Editing a minibinder against a molybdopterin synthase subunit

Our target is the sulfur carrier subunit of molybdopterin synthase from Alphaproteobacteria. Its sequence is: MKILYFAQLKESIGKDEDIIDFSSEISVNQLIQELILKGEKYRKSFKEIKNMRCAVNCEYITNYDKLLKNKDEIAFFPPVTGG

We start from this 63-residue minibinder: MSKEEREAERIYKEMLNSLPENYRAELEEIVAYLKSYPRLSARERLKQARKFYDAMVEDLKNQ

Here is the predicted structure of the unmutated complex.
């Protein structure tokens, strides 16, 4: 599974992508929890960012119970806050 | 560039110009991401870009 980070997520995590495979299908919510467990930068980023937008294979989605496969590409677009 | 692609670029510019700078930067990244998927038609890319744009406009109304 390819995970893409944009805007302040890319900056706070310190990279623009991760490639992670899972043994079974997981939801977008479950993916976020797995990312939070990767480290403090991930945990802080995902806990502090509100109104994050998400695409799965270039499709805008709002249902975070959507199941994902290892072949999927997930992109997270946090809102850009003024400084 | 096809007629459909030219029309999509015009609409992208209109959407971008209607947003504050920080939202404009976010939509630019989204449009670039959508364009990285060559299997998507110009129509489908624009459809998805508009969904993101509409969500941003809704955020602005609630600020």
């Amino acid at each position: 599974m390819k995970i893409l980070y944009f805007a302040q997520l890319k900056e706070s995590i310190g990279k623009d992508e991760d490639i992670i495979d899972f043994s079974s299908e997981i939801s977008v919510n479950q993916l976020i929890q797995e990312l939070i467990l990767k480290g403090e930068k991930y945990r802080k980023s995902f806990k502090e960012i509100k109104n994050m937008r998400c695409a799965v294979n270039c499709e805008y989605i709002t249902n975070y119970d959507k199941l994902l496969k290892n072949k999927d590409e997930i992109a997270f677009f946090p809102p850009v806050t003024g400084g | 560039m096809s007629k459909e692609e030219r029309e999509a670029e015009r609409i992208y510019k209109e959407m971008l110009n209607s947003l504050p700078e920080n939202y404009r930067a976010e939509l630019e990244e989204i449009v670039a991401y959508l364009k990285s998927y060559p299997r998507l038609s110009a129509r489908e890319r624009l459809k998805q870009a508009r969904k993101f744009y509409d969500a941003m406009v809704e955020d602005l109304k609630n600020q």

The target's site spans several strands, which carry Phe6, Arg53, Glu73 and Phe77, and loops carrying Cys58, Tyr60 and Val80. The binder meets it with its second and third helices and the loop between them. Every structure and outcome here is computed, and none is measured in an experiment. Each variant is made from the best design so far, our baseline, and compared with it.

We begin with p.Leu40Gln, in the binder's loop, where leucine rests against the target's Cys58. Predicted binding is essentially unaffected. Glutamine only grazes the target's Asn57 and Cys58, suggesting that the original contact contributes little. We keep leucine.

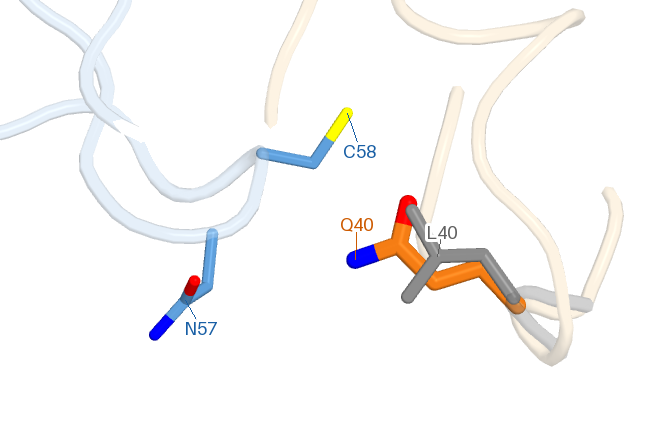
Here is p.Leu40Gln beside the target's Asn57 and Cys58, with the old side chain gray, the new one orange and target residues blue. Only one of the repeated predictions is pictured each time, with dashes for its possible hydrogen bonds; the text counts only contacts that most of the models share.

Now take p.Glu29Ile with p.Ala55Leu. In helix 2, the binder's Glu29 touches the target's Phe6 and hydrogen bonds to its Ala7 backbone. In helix 3, the binder's Ala55 just brushes the target's Arg53 and Tyr60. The pair is predicted to be strongly unfavorable for binding, and we drop it. Isoleucine keeps the Phe6 contact without the hydrogen bond, and leucine lies against Tyr60. Either the lost bond or the added bulk could be responsible.

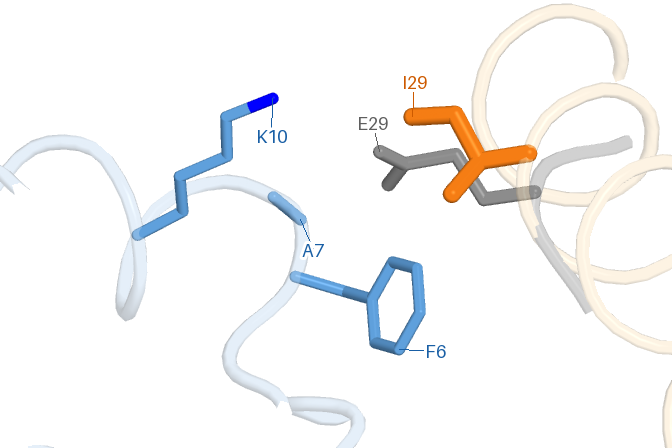
The edit p.Glu29Ile is shown with the target's Phe6, Ala7 and Lys10.

Next come p.Glu26Gln and p.Gln48Asp. Glu26, in helix 2, forms a salt bridge with the target's Arg53 and a hydrogen bond to its Val80 backbone. Gln48, in helix 3, touches the target's Glu59 and bonds to its Tyr60 backbone. In the prediction, this pair seems to hurt binding. Gln26 loses the salt bridge and instead touches Val80 and bonds to the target's Pro78 backbone, while the shorter Asp48 hardly reaches the target. Losses at either position could matter, and neither edit is kept.

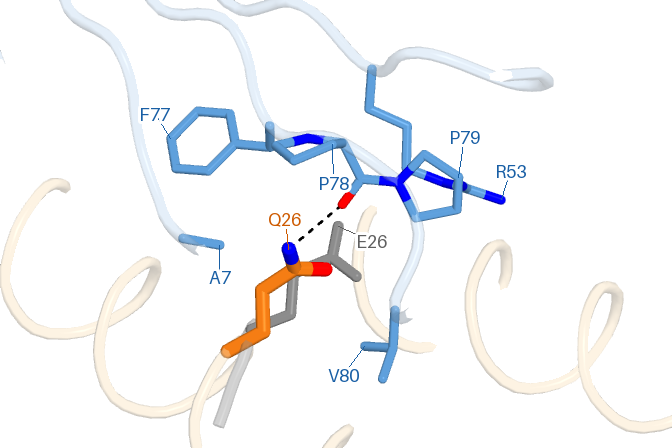
We see p.Glu26Gln near the target's Arg53, Pro78 and Val80.

Back in the binder's loop, p.Tyr37Arg replaces a tyrosine lying against the target's Cys58 and Glu73. Against the baseline, it is predicted to give a better binder. Arginine retains the Cys58 contact and forms a salt bridge with Glu73, so the complementary charge probably explains the gain. Arg37 joins the baseline.

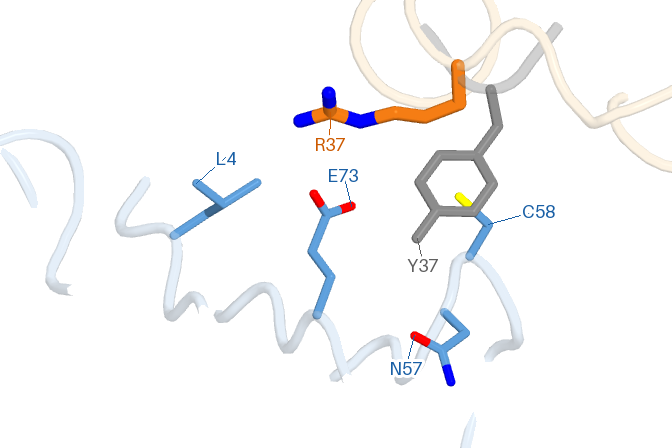
The edit p.Tyr37Arg appears with the target's Cys58 and Glu73.

With p.Tyr33Glu we change a helix 2 tyrosine that touches the target's Leu4, Phe6, Cys58, Ala75 and Phe77 and hydrogen bonds to its Glu73. This variant is modelled as binding far worse. It cannot be placed reliably on the target, so its contacts are unknown. A charged side chain is presumably a poor substitute for a ring on this mostly nonpolar surface. Tyrosine stays.

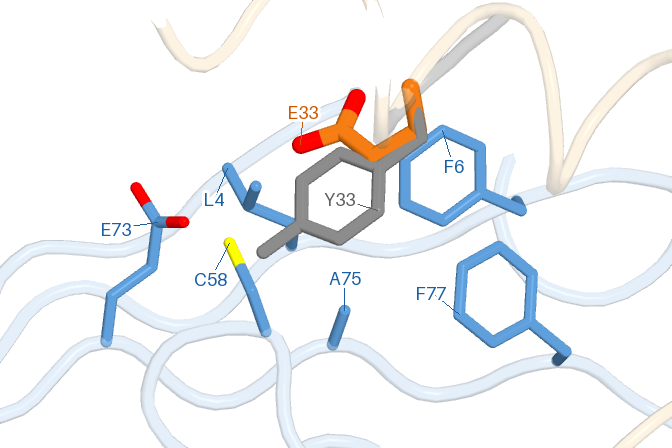
The p.Tyr33Glu variant is laid onto the earlier design's pose, beside the target's Leu4, Phe6, Glu73 and Phe77.

In helix 3 we combine p.Gln48Ala and p.Phe52Trp. The glutamine bonds to the target's Tyr60 backbone, and the phenylalanine sits among its Arg53, Tyr60 and Phe77. This variant is expected to show much weaker binding than the baseline, so we discard it. Alanine loses the hydrogen bond, while tryptophan keeps the old ring's partners and reaches the target's Ala55. A new salt bridge from the binder's Lys51 to the target's Glu59 apparently cannot compensate. This variant alone does not separate the two edits.

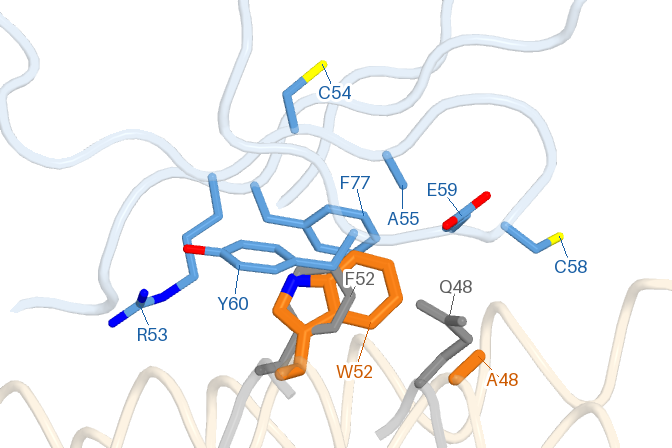
Both p.Phe52Trp and p.Gln48Ala are shown, with the target's Arg53, Glu59, Tyr60 and Phe77.

Here we examine p.Asp59Glu, at a helix 3 aspartate that forms a salt bridge with the target's Arg53. Predicted binding is enhanced. Glutamate makes the same bridge, so the contacts do not explain the gain, although its extra methylene may let the charges meet more comfortably. We carry it forward alongside Arg37.

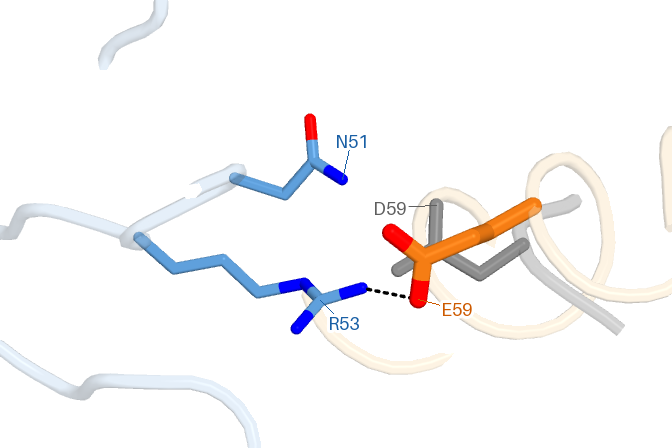
The edit p.Asp59Glu is drawn with the target's Asn51 and Arg53.

In helix 2, p.Ala25Glu changes an alanine touching the target's Val80. The edit is computed to be roughly neutral for binding. Glutamate finds no lasting partner on the target, which suggests the alanine's contact is dispensable. The baseline stands.

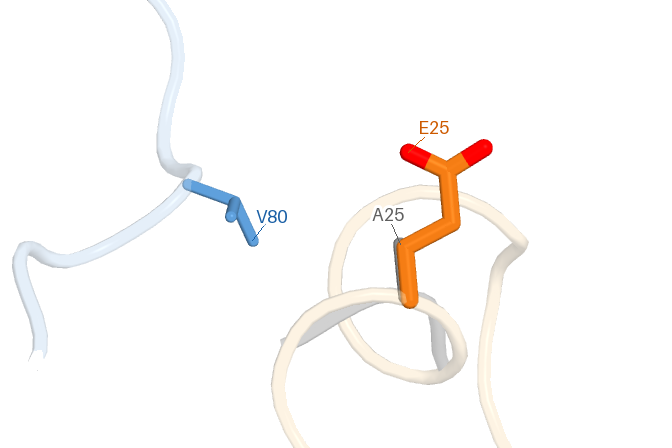
We see p.Ala25Glu beside the target's Val80.

At that same alanine beside Val80, consider p.Ala25Tyr. It seems not to matter for predicted binding. Tyrosine does touch Val80, but this position appears to tolerate very different side chains without rewarding them. We keep alanine.

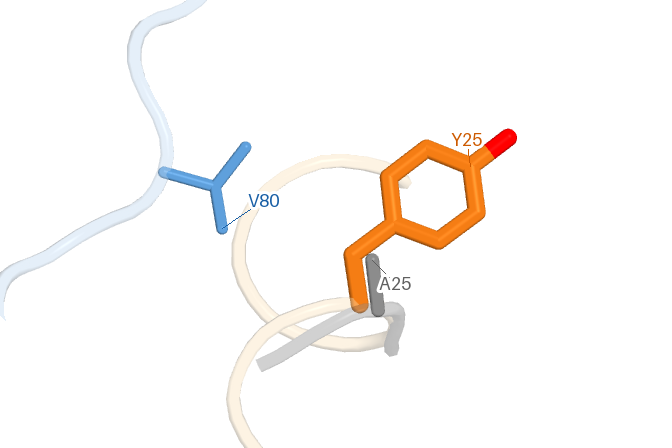
We see p.Ala25Tyr beside the target's Val80.

Now we pair p.Ile30Leu, where a helix 2 isoleucine meets the target's Phe77, with p.Leu40His, where the loop leucine meets its Cys58. The binder is predicted to be about as good as before. Both replacements keep those partners, which may be why little changes. Other contacts shift: the binder's Glu29 gains a salt bridge to the target's Lys10, for example, while the binder's Tyr33 loses touch with Phe77. Neither edit is retained.

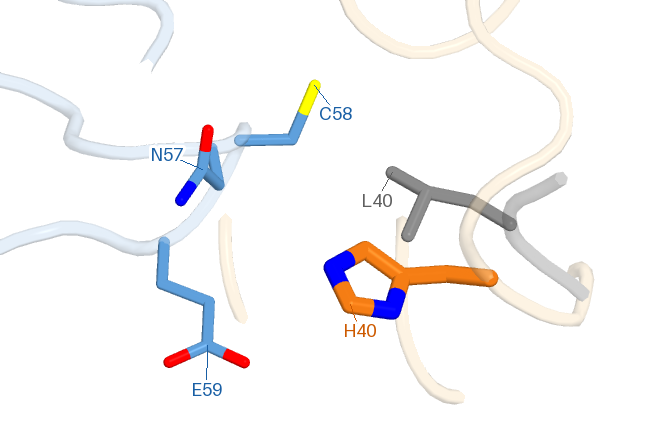
The edit p.Leu40His appears with the target's Asn57, Cys58 and Glu59.

With p.Phe52Glu we replace the binder's ring between the target's Arg53, Tyr60 and Phe77. The variant is modelled as binding far worse, and no trustworthy arrangement of the complex emerges. Glutamate could in principle pair with Arg53, but that probably cannot replace packing against the aromatic rings. Phenylalanine stays.

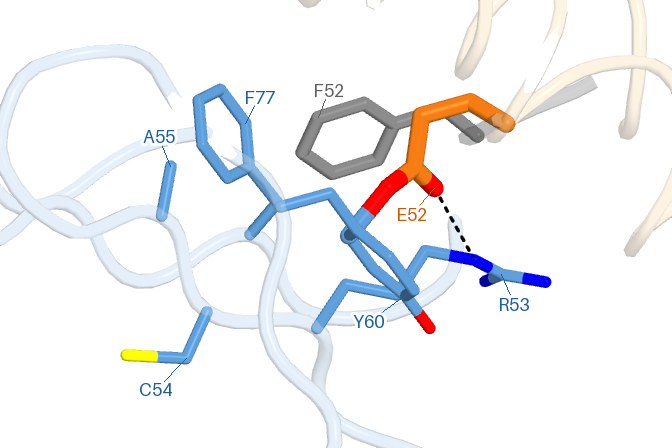
The p.Phe52Glu variant is overlaid on the earlier design's pose, with the target's Arg53, Tyr60 and Phe77.

Also in helix 3, p.Lys51Gly and p.Met56Gln replace a lysine resting on the target's Tyr60 and a methionine resting on its Arg53. We expect weaker binding than the baseline from this prediction, and keep neither. Both contacts become marginal. Lost packing is a plausible cause, and glycine may also destabilize the helix.

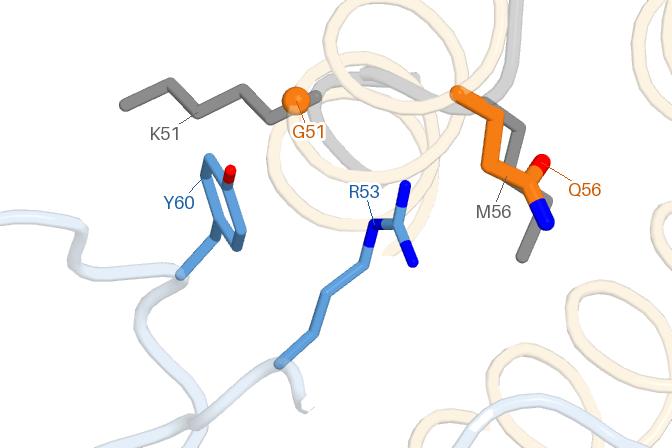
The edits p.Lys51Gly and p.Met56Gln are shown with the target's Arg53 and Tyr60.

Here we examine p.Ile30Trp, returning to the binder's isoleucine against the target's Phe77. Predicted binding is diminished, even though tryptophan keeps that contact and reaches the target's Ala55 and Cys58. Since leucine was tolerated in an earlier pair, the large ring may simply fit less well. Isoleucine remains.

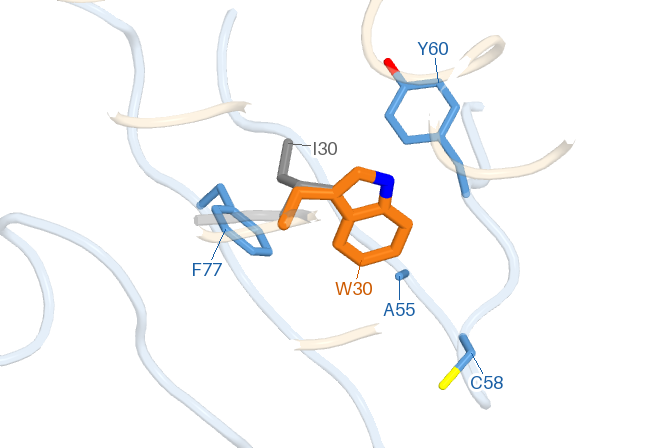
The edit p.Ile30Trp is drawn with the target's Ala55, Cys58, Tyr60 and Phe77.

Next, p.Gln48Arg accompanies p.Met56Glu. The binder's glutamine touches the target's Cys58 and Glu59 and bonds to its Tyr60 backbone, while the methionine lies against its Arg53. The pair is computed to be unfavorable for binding and is set aside. Arginine keeps Cys58 but bonds to the target's Asn57 backbone instead, and glutamate scarcely meets Arg53 despite their opposite charges. The shifted bond or the lost packing could account for the result.

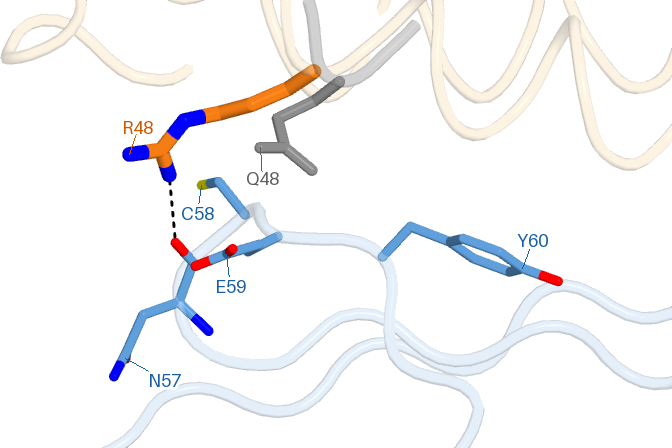
We see p.Gln48Arg with the target's Asn57, Cys58, Glu59 and Tyr60.

Now take p.Phe52Trp alone, again changing the ring that meets the target's Arg53, Tyr60 and Phe77. It seems to hurt predicted binding badly, and we reject it. Tryptophan keeps those partners and adds the target's Cys54 and Ala55, so lost contacts are no explanation. Perhaps the space is too tight for the larger ring. This edit could by itself account for the earlier result with p.Gln48Ala.

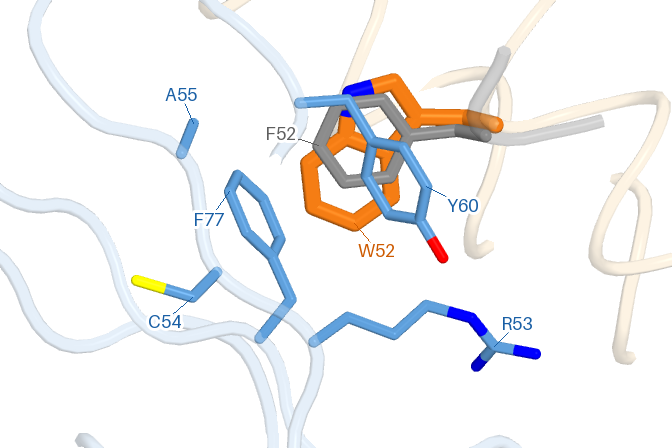
The edit p.Phe52Trp appears among the target's Arg53, Cys54, Ala55, Tyr60 and Phe77.

Consider p.Glu26Met with p.Met56Tyr. Both original binder residues lie against the target's Arg53, and the glutamate forms a salt bridge with it. This variant is expected to show stronger binding than the baseline, and we keep both edits. Met26 gives up the bridge and settles against the target's Ala7, Phe77, Pro78 and Val80, while Tyr56 touches its Arg53 and Val80. Nearby, the binder's Asn22, Tyr23 and Glu29 gain contacts with the target's Thr81 backbone, Val80 and Lys10, respectively. Better packing around Val80 may outweigh the lost bridge, but we cannot credit either edit alone.

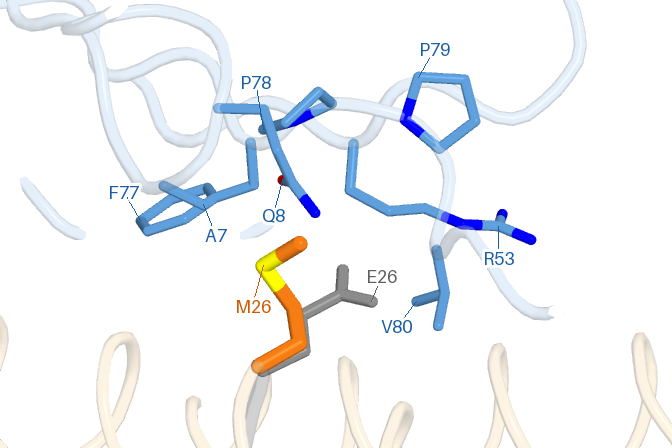
The edit p.Glu26Met is shown with the target's Ala7, Arg53, Phe77, Pro78 and Val80.

The best design overall therefore carries p.Glu26Met, p.Tyr37Arg, p.Met56Tyr and p.Asp59Glu. It is predicted to bind far better than the starting design, with a confidently modelled interface. Its sequence is: MSKEEREAERIYKEMLNSLPENYRAMLEEIVAYLKSRPRLSARERLKQARKFYDAYVEELKNQ

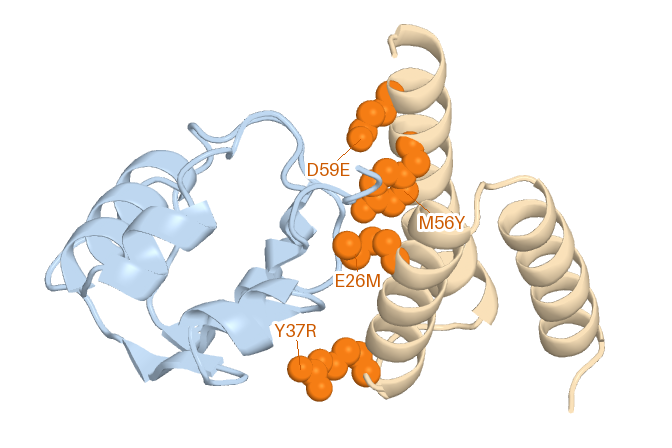
The whole final complex has the target in pale blue and the binder in pale orange, with side chains that differ from the start as orange spheres.

So what does this target want? The predictions favor a binder with Tyr33 and Phe52 covering the nonpolar surface of the target's strands, and a moderately sized aliphatic residue at position 30. Around that center they favor complementary charges: Arg37 for the target's Glu73, and the binder's Glu59 for the target's Arg53. They also favor Met26 and Tyr56 together, packed around the target's Val80.

The binder's Glu29 and Gln48, which hydrogen bond to the target's backbone, look worth keeping, as do its Lys51 and small Ala55, though all that evidence comes from paired edits. Binder positions 25 and 40 appear forgiving. The predictions argue against glutamate at 33 or 52, tryptophan at 30 or 52 and, less certainly, glutamine or glutamate at 56. A side chain that touches more of this target does not necessarily fit it better.